The target was ubiquitinyl hydrolase 1 from Mesangiospermae.

Target sequence: MFPGLIHTSRHIVMPPWIIIVFMTDAYGLFEVRVSGDGNCQFRALSDQLYRSPEYHKHVRKEIVKQLKACNSLYEGHVPMKYKHYCKKMKKSGEWGDHVTLQAAADKFAAKICLLTSFRDTCFVEIVPQYQAPQRELWLSFWSEIHYNSLYDARDLPSKYKPRKKHWLF

Starting minibinder: MSERERKALHWLKLAHRELEHIILVYERIEAGEKTAASEKHLKDAKPRFIHYLRRAIEILEEE

Predicted structure:
Amino acid sequence: MFPGLIHTSRHIVMPPWIIIVFMTDAYGLFEVRVSGDGNCQFRALSDQLYRSPEYHKHVRKEIVKQLKACNSLYEGHVPMKYKHYCKKMKKSGEWGDHVTLQAAADKFAAKICLLTSFRDTCFVEIVPQYQAPQRELWLSFWSEIHYNSLYDARDLPSKYKPRKKHWLF
Amino acid sequence: MSERERKALHWLKLAHRELEHIILVYERIEAGEKTAASEKHLKDAKPRFIHYLRRAIEILEEE
């Protein structure tokens, strides 16, 4: 039965973490947590692209190359001098934003699916601007600007699966 | 929907996402949960919000 009748004459305030937990459970997703430093967007992207958050410096570098090579695609979305933005974004620890996510989608030919803790925009898709997506990357985005990597629980990479006990390797 | 309205909608959607972030940060501050990240969130999100909203206004006011 589809509850399209829901009238809410009163709002219920829910903590942002409950919204993400509910959505990940509803979609059958497993969250792989990455370090909560200023590199977390690039760590989460690295994990999705390469099955390891370790390559976040490489991911940041490739995204900045995209920002510089195709400046006309992004310049209008940046509220500062574009060269200054690109120089700032090269620095380790600088937080990624929506512009770097778009550049990642374009660079890696990937659709980026975000599950967020925001009430009105709990699911966001970022699609490559000039080519068909070749893959999907799944990230969670917490209100404190923290990104993590998401997997379908049925397709969880082996490195994240529970190991069997001493009977096997 | 006109082409002009479609262009404005693009910027309005971006502004909405930034606004939702800004509101959430302020609500957390009101609840006594301010962090160093809260200040960086606002510093980064407010200019983007204003920029996107201004772009939408410019488009909607064109003749």

All structures were modelled, and all effects on binding were predicted from them rather than measured.

## Leu24Gln and Pro47Glu

Swapping in Leu24Gln and Pro47Glu gave a stronger predicted binder than the starting design. On binder helix 1, Gln24 kept leucine's packing against target Pro16, Phe118 and Ser143 and added hydrogen bonds to the backbone and side chain of target Ser117. On helix 2, Pro47 had rested on target Pro79, which Glu47 only grazed. The new hydrogen bonds offered a plausible explanation, but the edits were not separated. This variant became the parent, the base for further edits.

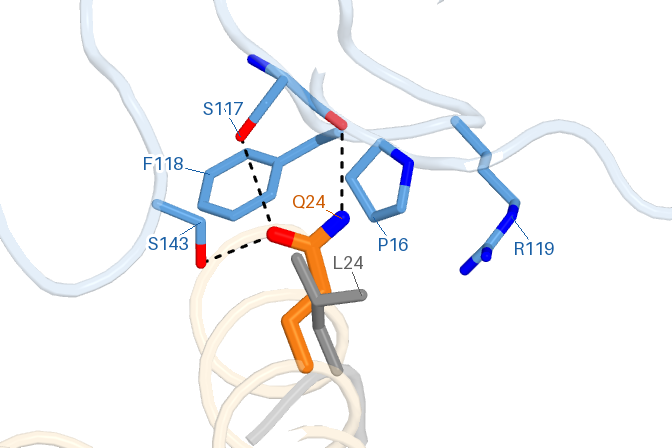
Leu24Gln beside target Pro16, Ser117, Phe118 and Ser143, with the old side chain gray, the new one orange and target residues blue. Here and below, any dashes link polar atoms that lie close in one sampled model; the text counts only contacts that most of the models share.

## Gln24Glu

The Gln24Glu variant looked like a step backward in predicted binding, and the parent stayed. Glutamate still touched target Pro16 and Ser143 but lost the packing on Phe118 and the hydrogen bonds to Ser117. It resembles glutamine in shape but is charged and lacks a hydrogen-bond donor, suggesting that this loop preferred the neutral amide.

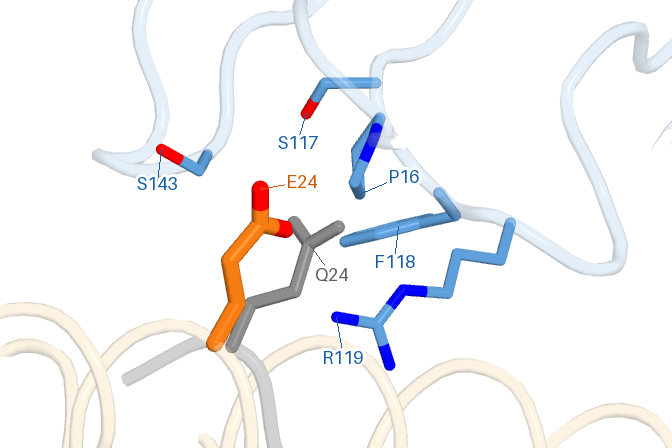
Gln24Glu with target Pro16, Ser117, Phe118 and Ser143.

## Glu20Phe

Carrying Glu20Phe, the binder was predicted to bind far worse than the parent. Glu20, on binder helix 1, had hydrogen-bonded to the backbone of target Arg119, Asp120 and Thr121 and to the Thr121 side chain, despite the nearby negative charge of Asp120. Phenylalanine cannot make those bonds, which probably explained why the variant could not be placed reliably. It was dropped.

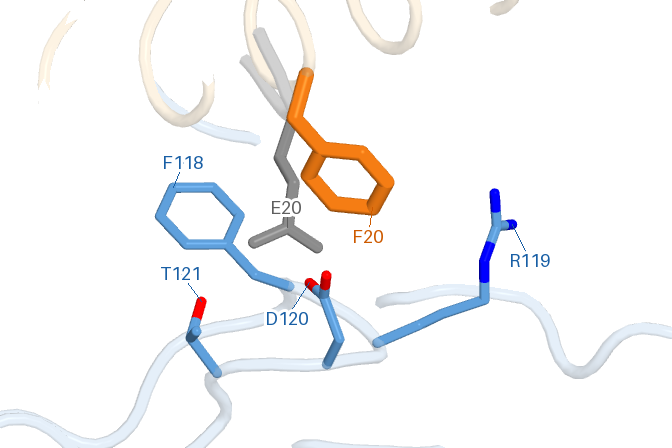
Glu20Phe at the target loop from Phe118 to Thr121.

## Trp11Val

For the Trp11Val variant, computed binding was far weaker than the parent's. Trp11, on binder helix 1, had lain against target His77. The variant's modelled position was uncertain, but a short, branched valine probably could not replace that broad aromatic surface. Tryptophan was retained.

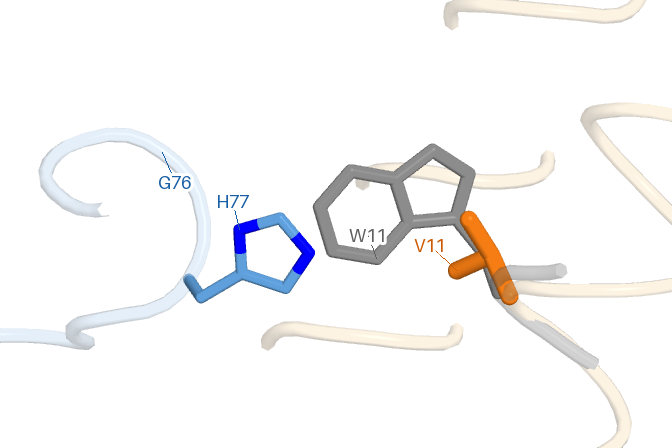
Trp11Val overlaid on the parent's pose, with target Gly76 and His77.

## Glu20Lys and His41Asn

The predicted effect of Glu20Lys with His41Asn was strongly unfavorable, and neither was kept. Lysine removed the carboxylate that had held the target's loop backbone, while asparagine replaced a helix 2 ring that had touched target Trp95. No dependable complex emerged, and the loss could not be divided between the edits.

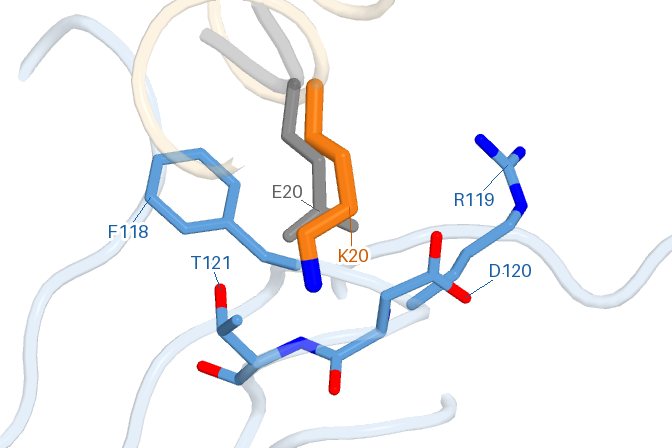
Glu20Lys overlaid on the parent's pose, with target Phe118 to Thr121.

## Glu20Lys and Arg28Leu

Introducing Glu20Lys and Arg28Leu left a far weaker predicted binder, with no clear binding position. Besides giving up the Glu20 carboxylate, it removed the arginine on binder helix 1 that had formed a salt bridge with target Glu144. Any attraction between lysine and target Asp120 apparently did not compensate. The parent stood.

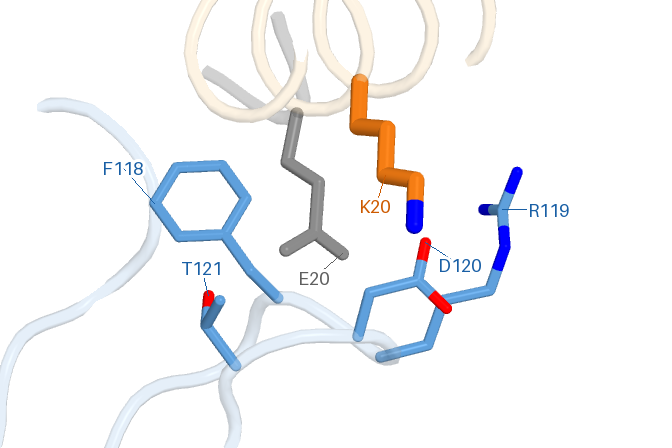
Glu20Lys near target Arg119, Asp120 and Thr121.

## Arg17Leu

The Arg17Leu variant looked like an improvement in the predictions and became the parent. Arg17, on binder helix 1, had hydrogen-bonded to target His98 and contacted Phe118 and Val124. Leucine sat against target Phe118 and Thr121. Elsewhere, binder His21 gained packing on target Ile145, and binder His41 a hydrogen bond to target Glu144. A compact hydrophobic side chain seemed to suit this spot better than a long, charged one.

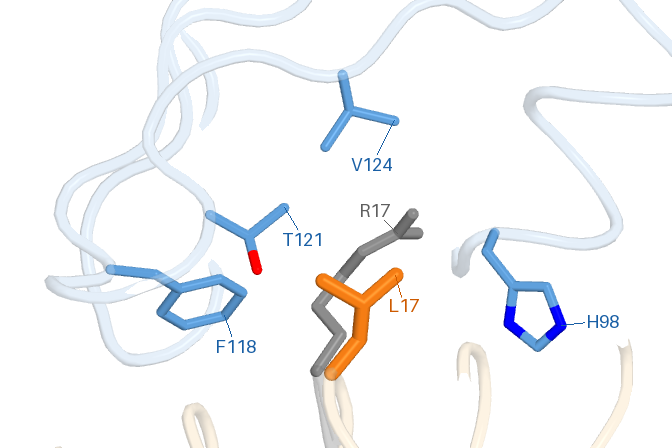
Arg17Leu among target His98, Phe118, Thr121 and Val124.

## Val25Tyr and Ser38Tyr

With Val25Tyr and Ser38Tyr, the binder was expected to bind far worse than the parent. Both original residues had met target Glu144, Val25 by packing from helix 1 and Ser38 by a hydrogen bond from helix 2. The bulky rings may have crowded this spot, although no trustworthy structure was available to show it. Both edits were discarded.

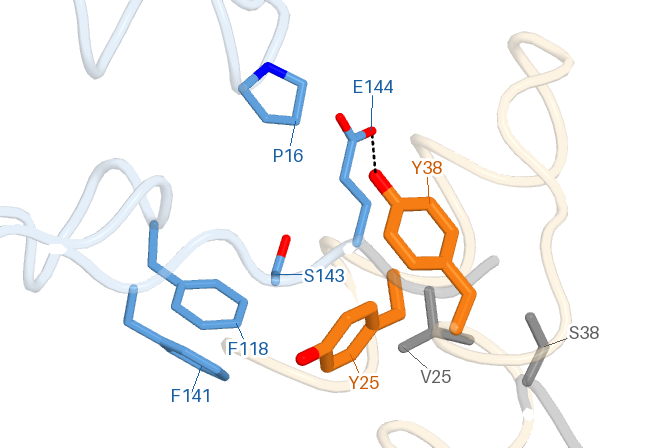
Val25Tyr and Ser38Tyr near target Phe118, Ser143 and Glu144.

## His21Phe and Gln24Glu

For His21Phe with Gln24Glu, modelled binding was far weaker, and the parent stayed. On binder helix 1, Phe21 kept histidine's packing on target Phe118 and Ile145 but lost its hydrogen bond to the Glu144 backbone. Binder Glu24 again lacked the bonds to target Ser117. Binder Ser38 and His41 also lost hydrogen bonds to target Glu144, and binder Lys40 its salt bridge with target Glu94. Gln24Glu alone had hurt an earlier parent, so phenylalanine's share remained unclear.

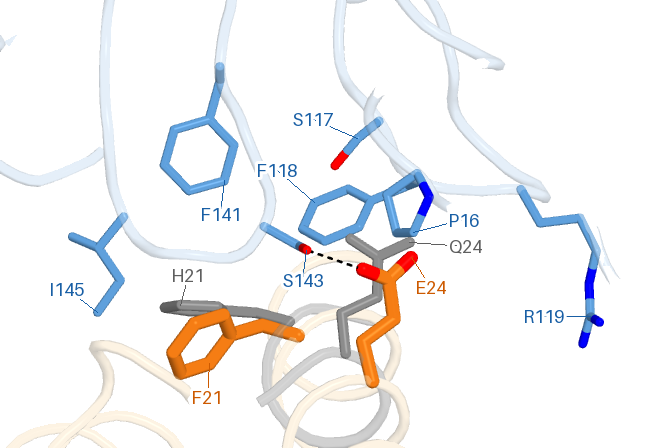
His21Phe and Gln24Glu with target Ser117, Phe118, Ser143 and Ile145.

## Glu20Arg

The computed effect of Glu20Arg was strongly unfavorable for binding, and the variant had no reliable placement. Arginine donates hydrogen bonds, whereas the target's loop backbone appeared to need an acceptor here. Glutamate was kept.

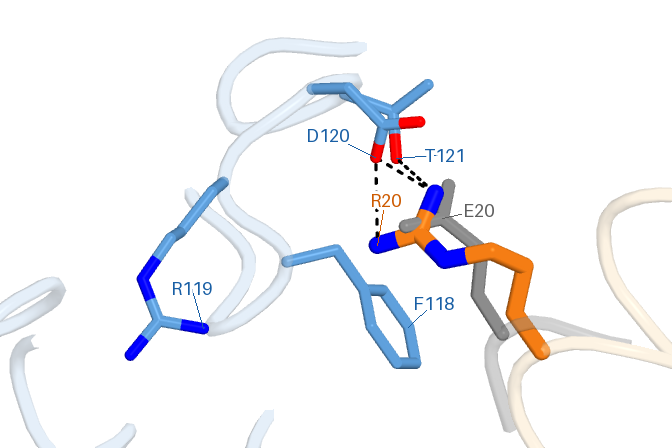
Glu20Arg beside target Phe118 to Thr121.

## Leu14Ile

Swapping in Leu14Ile left a far weaker predicted binder, which was set aside. Leu14, on binder helix 1, had only brushed target His77 and His98. Isoleucine brushed His77 alone, and binder Trp11 lost contact with target Gly76. These small changes did not explain so large a drop.

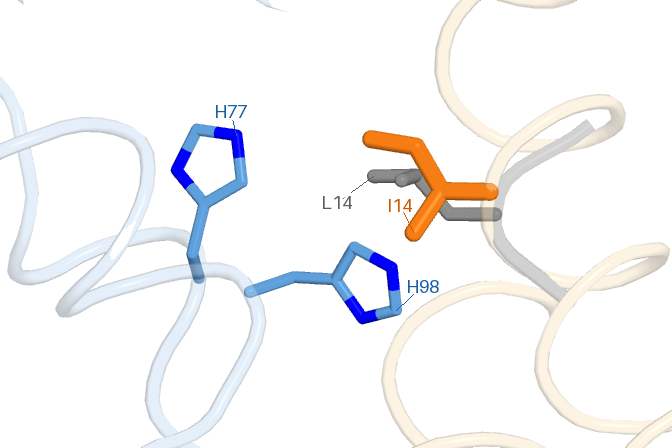
Leu14Ile with target His77 and His98.

## Gln24His and Glu27Asp

Gln24His with Glu27Asp looked like a large step backward in predicted binding, and neither was carried forward. The complex was uncertain. Histidine may have missed glutamine's hydrogen bonds to target Ser117 and Ser143, and the shorter aspartate, also on helix 1, may have fallen short of target Arg119, glutamate's salt-bridge partner.

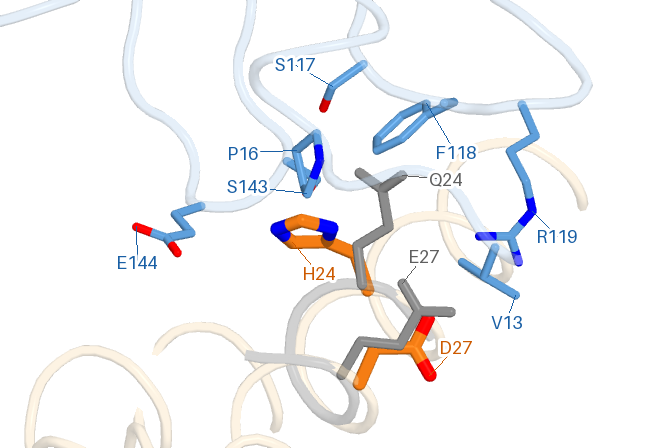
Gln24His and Glu27Asp near target Ser117, Arg119 and Ser143.

## Glu20Gly and His51Ser

Carrying Glu20Gly and His51Ser, the binder was predicted to bind far worse, with no settled position on the target. Glycine removed the side chain that had gripped the target loop. His51, on binder helix 2, had hydrogen-bonded to the target's Gly76 backbone and lain across His77, Val78 and Pro79, a surface serine probably could not cover. The parent was unchanged.

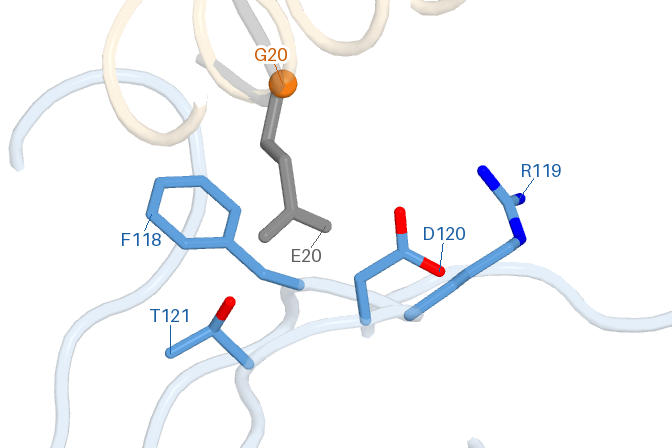
Glu20Gly overlaid on the parent's pose, with target Phe118 to Thr121.

## Glu20Val and His51Lys

For Glu20Val with His51Lys, computed binding was far weaker than the parent's, and no convincing complex formed. Valine had no side-chain acceptor for the target loop, and lysine no ring to set against target His77 to Pro79. Either could have caused the loss, and both were dropped.

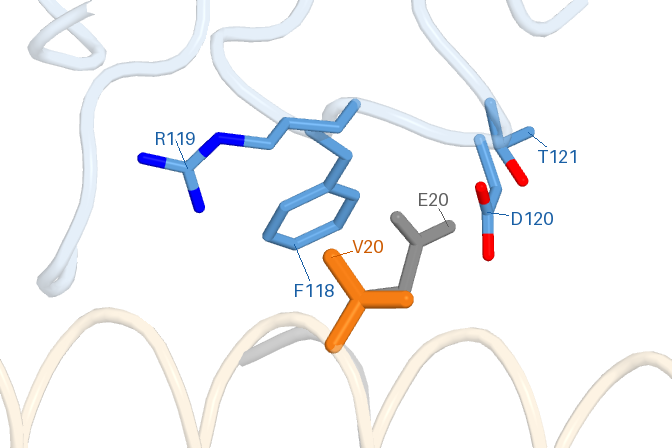
Glu20Val overlaid on the parent's pose, with target Phe118 to Thr121.

## His51Val

The predicted effect of His51Val was strongly unfavorable, so the parent stayed. Even with Glu20 intact, the binder could not be placed reliably, indicating that His51 mattered in its own right. Valine's side chain could not hydrogen-bond to target Gly76 and probably covered less of the adjoining surface.

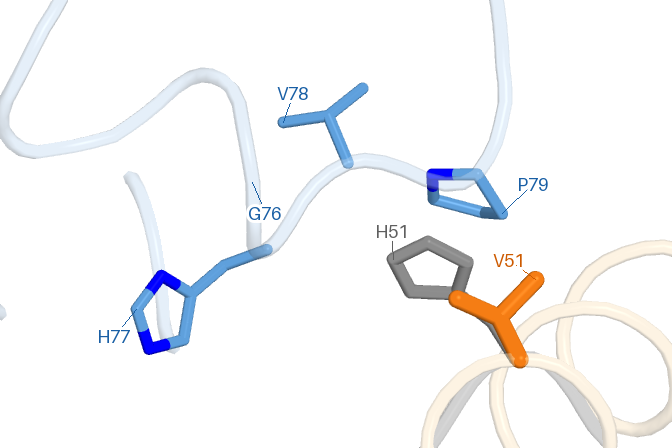
His51Val overlaid on the parent's pose, with target Gly76 to Pro79.

## Trp11Phe and His21Leu

Swapping in Trp11Phe and His21Leu gave a stronger predicted binder, and both were kept. Binder Phe11 lost contact with target Gly76 but held an aromatic ring against His77. Binder Leu21 packed against target Phe118 and Ile145, giving up histidine's contacts with Glu144. Binder Leu14 gained packing on target His98, while binder Arg55 lost a hydrogen bond to the target's Gly76 backbone. Leucine may have matched its nonpolar neighbors better than histidine, but neither edit was tested alone.

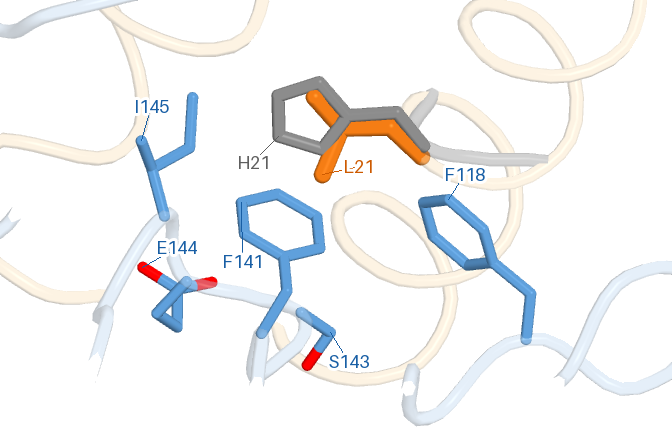
His21Leu among target Phe118, Glu144 and Ile145.

## Overall best design

The best design combined Trp11Phe, Arg17Leu, His21Leu, Leu24Gln and Pro47Glu. Its interface was modelled with confidence, and its predicted binding was far better than the starting design's.

Final sequence: MSERERKALHFLKLAHLELELIIQVYERIEAGEKTAASEKHLKDAKERFIHYLRRAIEILEEE

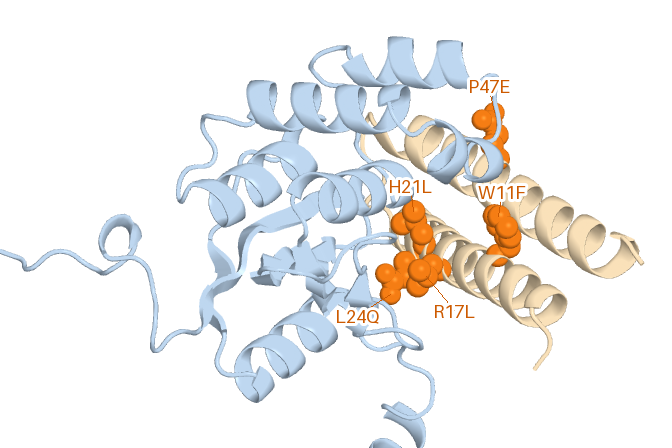
The final complex, with the target pale blue, the binder pale orange and side chains that differ from the start as orange spheres.

## What the predictions favored

Along the target loop from Ser117 to Thr121, the predictions favored specific polar partners on the binder: glutamate at 20 to accept backbone hydrogen bonds, and glutamine at 24 for Ser117. Around target Phe118, they favored leucine at binder position 17 and, as part of a paired edit, at 21. Near target His77, they favored an aromatic ring at binder position 11, leucine over isoleucine at 14, and histidine at 51. The best design also had salt bridges from binder Glu27, Arg28 and Lys40 to target Arg119, Glu144 and Glu94, respectively, though none was tested alone.

The predictions disfavored every variant that replaced binder Glu20, including those with positive residues, as well as glutamate at 24 and valine at 11 or 51. Paired tyrosines at binder positions 25 and 38, beside target Glu144, were also predicted to be best avoided.